# A nanobody against the proline loop and helical face of a hemerythrin

A proline in a proline- and glycine-rich loop was the landmark of this site: in the starting model, a tyrosine and two tryptophans of the binder gathered around its ring. The target was a bacterial hemerythrin HHE cation-binding protein, possibly a single domain of it, and the binder was a 112-residue nanobody.

Target sequence: MTTITDIMAESHAGCDELLARAENLAAGEDWRNLTEVFDAFVVATEKHFSNEENILFPKTEGILPPGGPVEVMKFEHRQMRDLIANLREQLSEQDQTGFLGEIETLLILMQQHNMKEEQILYPMLDQILSDEVDPLVQQMDLT

Starting nanobody: EVQLVESGGGLVQAGGSLRLSCVASGITSKLGAAAWYRQPPGNERDWVATIFFGVILYADSVKGRFTVSRDNAKNTLYLQMNSLEPEDTATYYCWDYKNLIWGQGTLVTVSS

The two are predicted to dock like this:
């Protein structure tokens, strides 16, 4: 009964929780704990993006027409990586105002991005890759 | 068996509007998961929009000008195209994600 949608939505929730905690720590100027939580967020988020880009999305080639939702998601991954790079710089400078402004932008972008994947992309992939779910979950190793 | 038939294409001047229809025929087709693509003359097919159970995603080139809607009773997907530009000239195709099939296409020509 495990679906791509369920597994990947759980990964989204984990990343969302880390990002929300980072925002709270920045608001309280808890720079030491912020650094630890933000590093965990970056590791988890990059693992999630890489699993999609290197394992999950390539499975659509030859099955789905070129372009479409997959390319939009890849573009949004690049946007979020740019925001994360800005946040890392602002964290190193302990720039609370800059960090809080930029993290709010990232929170909104991630929420919209995750909604499109959970409501459109992942259910679509569950339809077309249903026989491959267990191997794909093992390959992605979402700890 | 499921078939998709697009209609509503034609010649329109720049700035004009057209509404395309994609009718699905078949016992259980509802076009709940479908997309519009277009193929400009001499080019590959480009994605236009996707609808997946009420959630809609658009290509940047058409966002704000095109609107997807669906009539479940008629098993019909619509593409409302406004503020048409010559670059929108293409054969427009409907794609059904459930059955992985294309329609035959409908030609849209936008003149300047």

All structures were computed, and every statement about binding comes from scoring a predicted interface rather than from an experiment. Numbering runs sequentially along each chain and follows no antibody scheme.

That proline was the target's Pro65, met by framework Tyr37 and Trp102 and by Trp95 of CDR3. Framework Trp47 lay against the target's Gly67. On the neighboring helices, CDR2 placed Phe52 on Ile120 and Leu57 on Val72, while Tyr97 of CDR3 rested on Met124. Each candidate was made from the baseline, the best design up to that point, and compared with it.

## CDR2 and CDR3

N99R, in CDR3, decreased predicted affinity. Asn99 had made no steady contact with the target, yet with arginine there the nanobody could not be placed reliably. The contacts did not explain this, and the starting design remained the baseline.

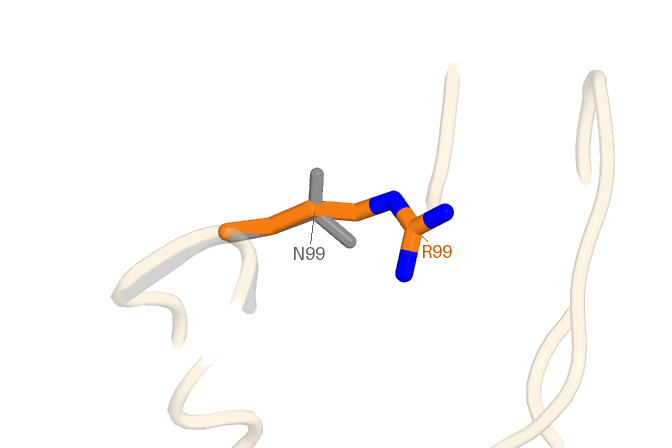
N99R laid onto the earlier pose, with the old side chain gray and the new one orange; target residues, blue in these close-ups, are too distant to be drawn here. Only one of the repeated predictions is pictured each time, with dashes for its possible hydrogen bonds; the discussion ignores those that don't recur across predictions.

The CDR2 combination T50Y, F52R, V55I and L57F was strongly disfavored by the calculation. Thr50 had grazed the target's Pro69, Phe52 and Leu57 had covered Ile120 and Val72, and Val55 had lacked a steady partner. No dependable pose emerged afterward. Added bulk and a charge facing nonpolar Ile120 were both plausible causes, but could not be separated.

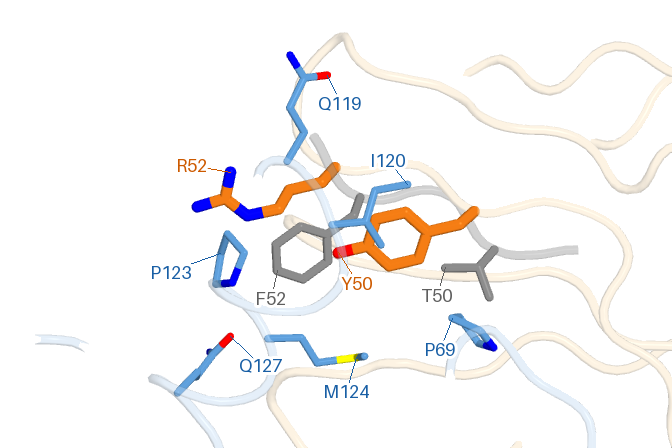
F52R and T50Y with the target's Pro69, Ile120 and Met124.

With T50S and L100P, predicted affinity fell sharply. The original residues had only brushed the target, Thr50 at Pro69 and Leu100 at Ile128, but the binding mode became uncertain. Proline restricts the backbone and may have distorted CDR3, although the loss of threonine's methyl group could also have contributed.

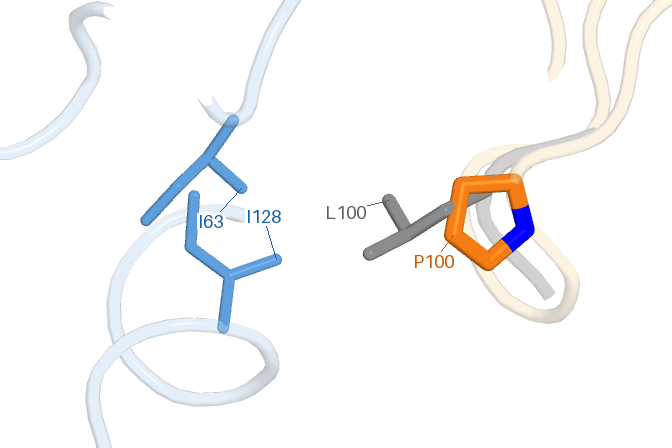
L100P laid onto the earlier pose, beside the target's Ile63 and Ile128.

Pairing L57F with Y97H also brought a large decrease in predicted affinity and left the pose unresolved. Both changes altered existing packing, of Leu57 on the target's Val72 and Tyr97 on its Met124. Histidine is smaller and more polar than tyrosine and perhaps suited the methionine less well, but neither change was tested alone.

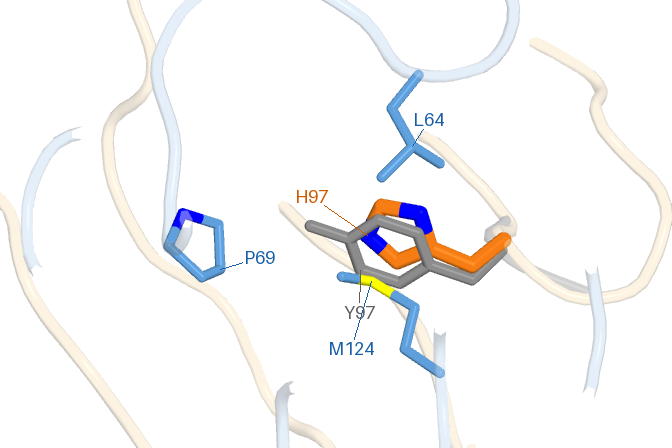
Y97H laid onto the earlier pose, near the target's Leu64, Pro69 and Met124.

## Ile120 and the Pro65 loop

F52A increased predicted affinity and became the baseline. Alanine still touched the target's Ile120, as the phenyl ring had, while its neighbors rearranged. The binder's Leu57 left Val72 for Lys116 and Ile120, and the backbone of Tyr97 gained a hydrogen bond to the target's Gln127. The ring had probably been too bulky to let CDR2 settle against the helix.

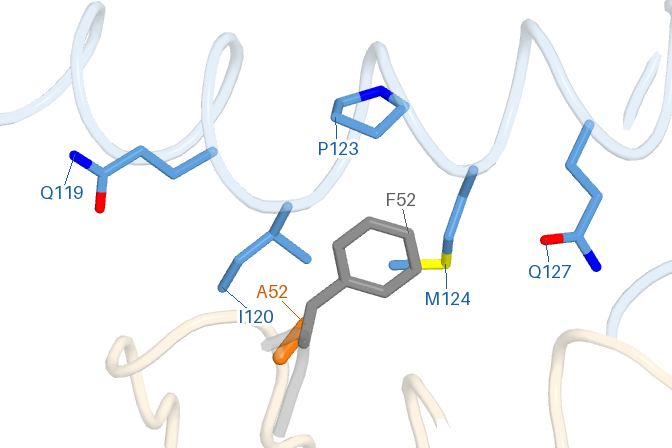
F52A facing the target's Gln119, Ile120, Pro123 and Met124.

The calculation disfavored W95F together with Y97F. Phe95 kept the contact with the target's Pro65, but Phe97 held only Leu64 of its former partners, giving up Met124 and the backbone bond to Gln127 for Pro65, Gly68 and Pro69. The whole pose shifted, and the binder's Trp47 moved from Gly68 and Val72 to Gly67. Retaining aromatic rings was not enough to preserve the fit.

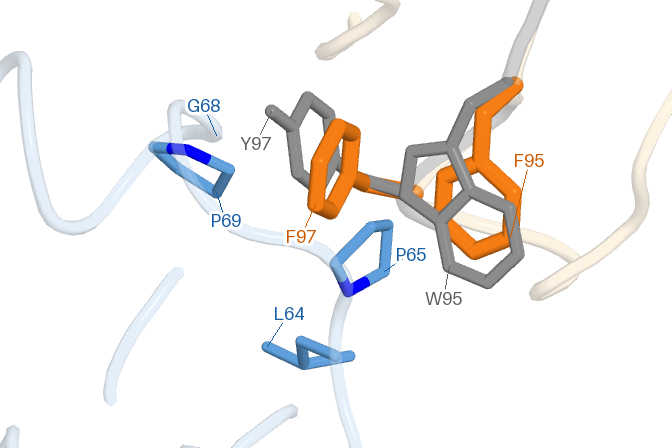
Y97F and W95F, with the old binder laid onto the new pose, near the target's Leu64, Pro65, Gly68 and Pro69.

Predicted affinity rose with G32N, V55S, I56T and L100Q, and all four were carried forward. Val55 had been packing on the target's Gln119 and Ile120; serine kept Ile120 and hydrogen-bonded to Gln119, a sensible match of hydroxyl to amide. Thr56 came lightly against Ile120, Gln100 retained leucine's contact with Ile63, and Asn32 in CDR1, like the glycine, had no steady partner.

Elsewhere, the binder's Phe53 gained Met124, Leu57 lost Ile120, and the backbone bonds from Tyr97 and Lys98 to Gln127 disappeared. The serine's hydrogen bond was an appealing explanation for the gain, but it was not isolated.

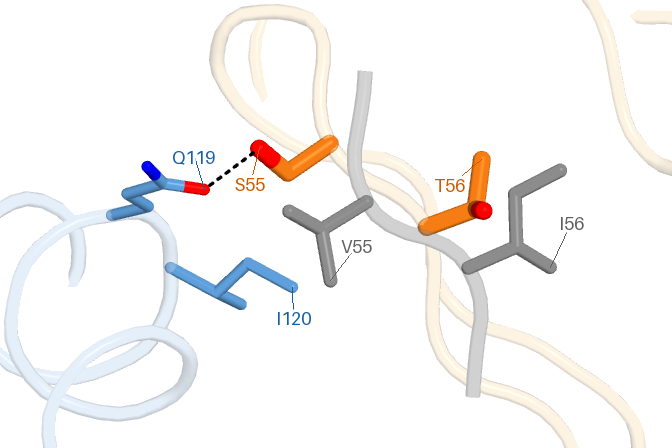
V55S and I56T beside the target's Gln119 and Ile120.

## Around Met124

A52S, S55R, W95S and Y97A together caused a steep drop in predicted affinity, with no convincing placement on the target. Ala52 had made only light contacts, but the other changes removed the serine bonded to Gln119, the indole on Pro65 and the ring spanning Leu64 and Met124. Stripping so much nonpolar surface from CDR3 probably accounted for part of the loss.

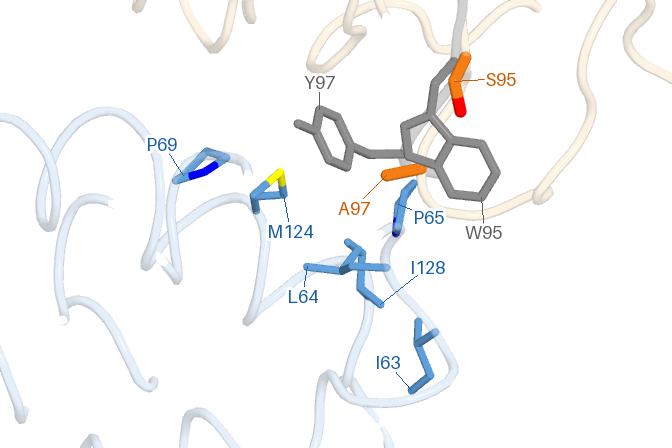
Y97A and W95S laid onto the earlier pose, with the target's Leu64, Pro65 and Met124.

Y97L left predicted affinity essentially unchanged, and the baseline kept tyrosine. Leucine held the target's Met124 and exchanged Leu64 for Gln127 and Ile128. The binder's Trp95 picked up Leu64 and Ala52 reached Met124, while Lys98 lost Gln127 and Gln100 lost Ile63. An aliphatic side chain could apparently substitute for the ring in this largely hydrophobic patch.

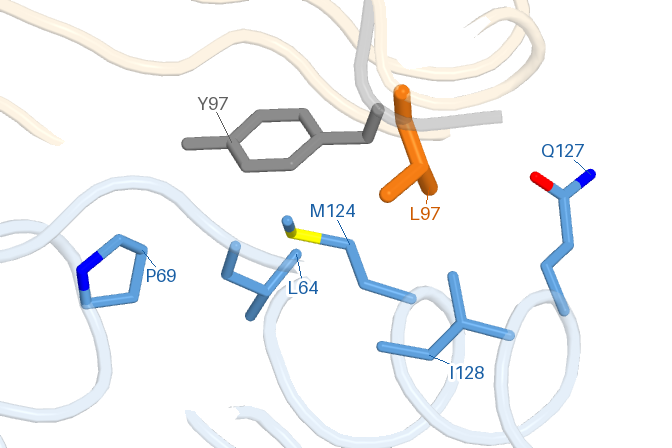
Y97L among the target's Leu64, Met124, Gln127 and Ile128.

Y97V was heavily disfavored by the calculation. Valine touched the target's Met124 and Pro69 but lost Leu64. The binder's Phe53, Lys98 and Gln100 also let go of Met124, Gln127 and Ile63, respectively. Set beside leucine, this suggested that hydrophobicity alone was insufficient: a short side chain branched close to the backbone probably could not fill the space.

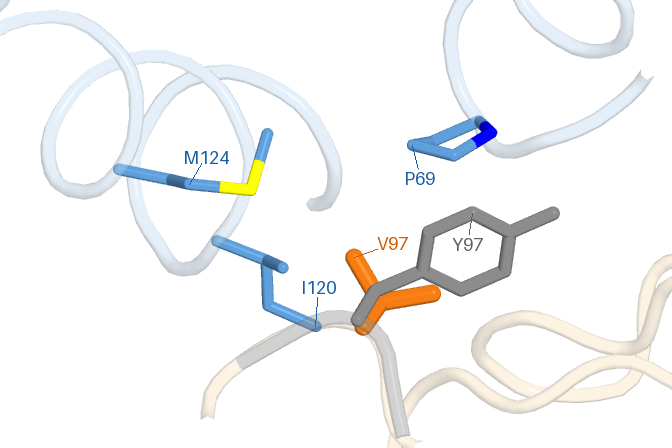
Y97V, with the old binder laid onto the new pose, near the target's Pro69, Ile120 and Met124.

After F53S in CDR2, predicted affinity stayed about level, so the change was not kept. The phenyl ring had lain on the target's Pro123 and Met124, whereas serine merely skimmed Gln119, and the binder's Lys98 lost Gln127. The ring's packing seemed to bring little net benefit.

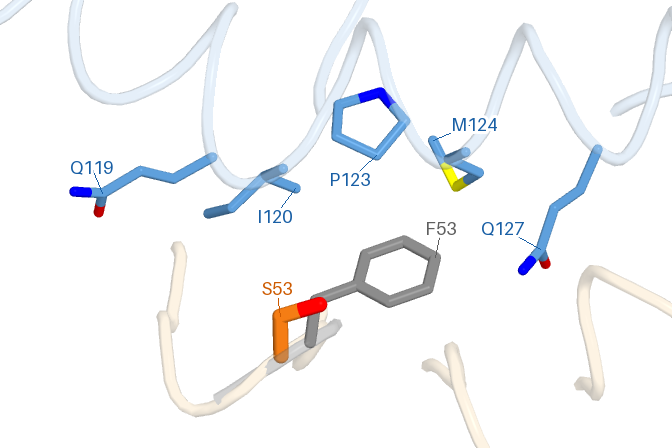
F53S near the target's Gln119, Pro123 and Met124.

Combining T50I with Y97D greatly decreased predicted affinity and gave no trustworthy pose. Thr50 had packed on the target's Pro69, and Tyr97 on Leu64 and Met124. Burying a carboxylate among such nonpolar residues is usually costly, which made aspartate the likelier cause, though isoleucine might also have crowded Pro69.

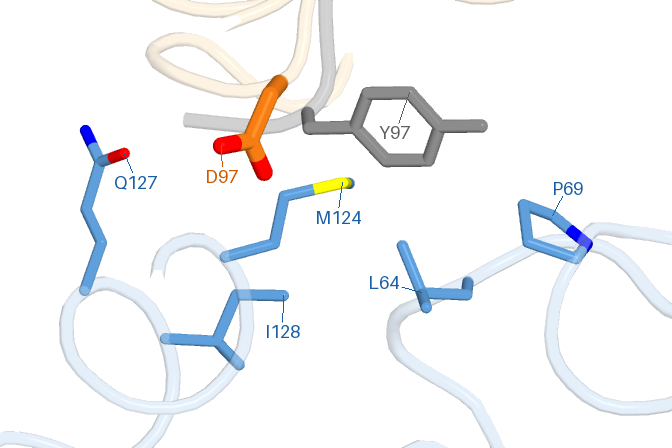
Y97D with the target's Leu64, Pro69, Met124 and Ile128.

## Gln119, Gln127 and the edges of the site

The calculation favored A52V with F53G, and this candidate became the baseline. Alanine had by then been only grazing the target's Gln119 and Ile120, whereas valine packed properly on Ile120. Gly53 gave up the ring's contacts with Pro123 and Met124. The binder's Ser55 added packing against Gln119, and Lys98 lost Gln127. Valine may have filled a small gap while glycine let the loop adjust, but the credit belonged to the pair.

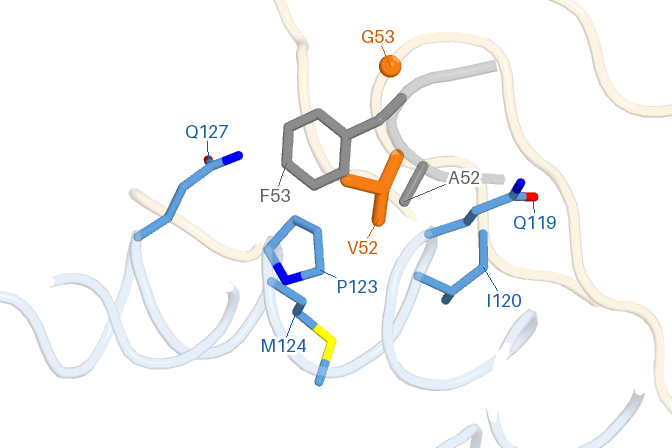
A52V and F53G facing the target's Gln119, Ile120, Pro123 and Met124.

S55Q and W95V lowered predicted affinity substantially. Glutamine still lay against the target's Gln119 and Ile120 but lacked serine's hydrogen bond, and Val95 no longer reached Pro65. The binder's Tyr37 also lost its hydrogen bond to the backbone of Pro66. Tyr97 gained Ile128, which seemingly could not offset a weaker hold on both helix and loop.

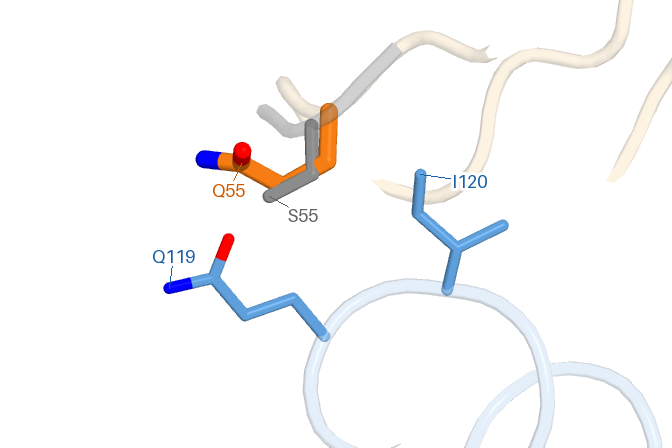
S55Q beside the target's Gln119 and Ile120.

N32L in CDR1 was disfavored by the calculation. Asparagine had been just in reach of the target's Gln127, while leucine packed on Ile120 in a shifted pose. The binder's Trp47 and Thr50 formed hydrogen bonds to the backbone of Gly67, but Trp47 lost Gly68, Pro69 and Val72. The new hydrophobic contact may have come at the cost of better framework packing.

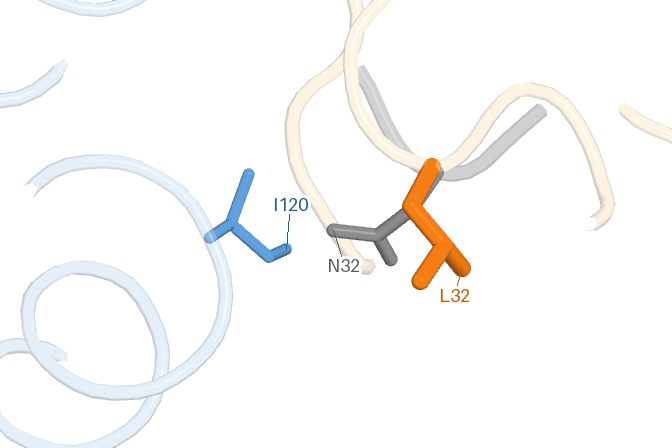
N32L, with the old binder laid onto the new pose, next to the target's Ile120.

A large decrease in predicted affinity followed N32R, V52Y, S55I and Q100L. Arg32 found no steady partner, and Leu100 touched the target's Ile63 as glutamine had. Tyr52 spread from Ile120 onto Pro123 and Met124, Ile55 kept Ile120 but lost Gln119, and the binder's Trp47 came off Pro69. Renewed bulk at position 52 would fit the F52A result, although the missing hydrogen bond could have mattered as much.

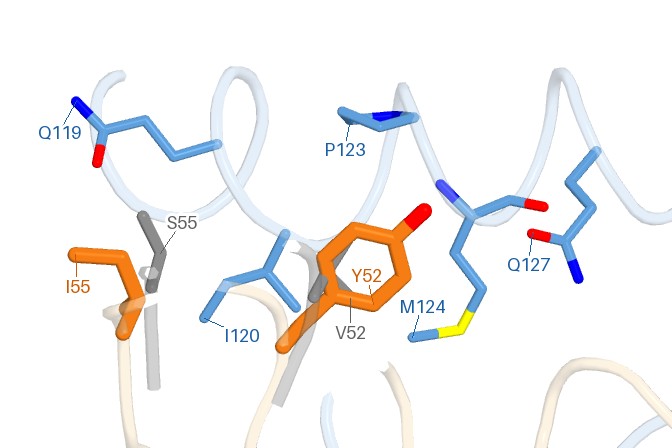
V52Y and S55I with the target's Gln119, Ile120, Pro123 and Met124.

A33Q made no appreciable difference to predicted affinity and was not adopted. Where this CDR1 alanine had scarcely met the target's Gln127, glutamine hydrogen-bonded to it and packed on both it and Met124. The binder's Lys98 regained Gln127, while Ser55 lost its packing on Gln119. A bond between exposed amides may do little more than replace their bonds to water.

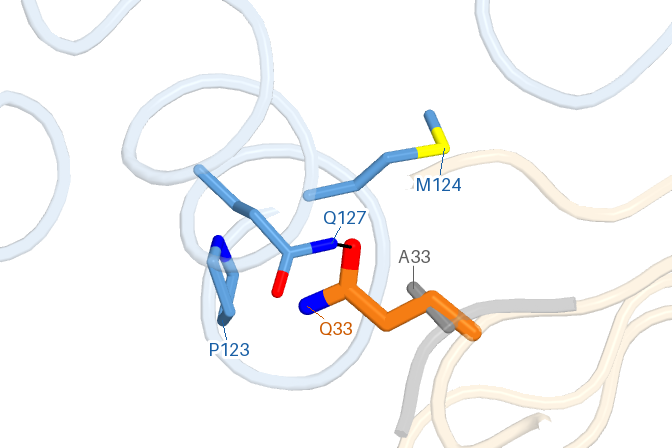
A33Q near the target's Pro123, Met124 and Gln127.

Predicted affinity decreased with Y97M and Q100E. Methionine kept the target's Met124 and traded Leu64 for Ile128, glutamate retained only a faint contact with Ile63, and the binder's Trp47 gained Gly67. Since leucine at position 97 had made a similar trade without penalty, the charge beside Ile63 was a reasonable suspect, though methionine's flexibility could also have cost something.

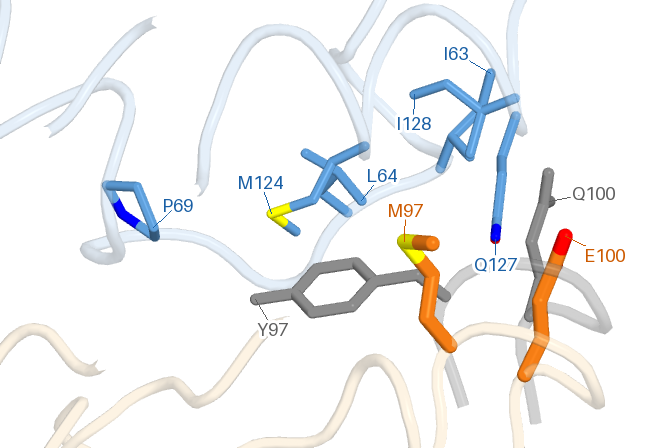
Y97M and Q100E among the target's Ile63, Leu64, Met124 and Ile128.

## The assembled interface

The best design overall was the candidate that introduced A52V and F53G. It differed from the start by G32N, F52V, F53G, V55S, I56T and L100Q, with much higher predicted affinity and a confidently modelled interface.

Final nanobody: EVQLVESGGGLVQAGGSLRLSCVASGITSKLNAAAWYRQPPGNERDWVATIVGGSTLYADSVKGRFTVSRDNAKNTLYLQMNSLEPEDTATYYCWDYKNQIWGQGTLVTVSS

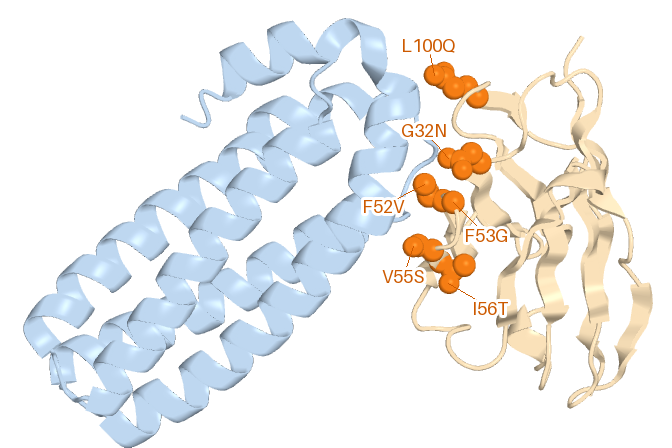
The whole final complex, with the target pale blue, the binder pale orange and the side chains that differ from the start shown as orange spheres.

On the loop side, the predictions favored an aromatic cradle. Tyr37, Trp95 and Trp102 surrounded the target's Pro65, with Tyr37 also bonded to the Pro66 backbone. Trp47 covered Gly68, Pro69 and Val72, and Thr50 rested on Pro69. Of these binder positions only 50 and 95 were varied, always alongside other changes and always with lower predicted affinity.

Against the helix, they favored a compact CDR2: a small nonpolar residue at 52 on Ile120, serine at 55 bonded to Gln119, and Leu57 across Pro69, Lys116 and Ile120. Position 53 needed no ring. In CDR3, position 97 called for a sizeable hydrophobic side chain on Met124, either tyrosine or leucine, while uncharged Gln100 sat against Ile63.

The calculation argued against bulk at 52, valine at 97, leucine at 32 and arginine at 99. Less certainly, because they came in combinations, it disfavored polar or charged replacements at 97, smaller residues at 95, and proline or glutamate at 100. Extra contacts were not enough in themselves: the predictions favored side chains sized to the helix surface, with the framework's hold on the proline loop preserved.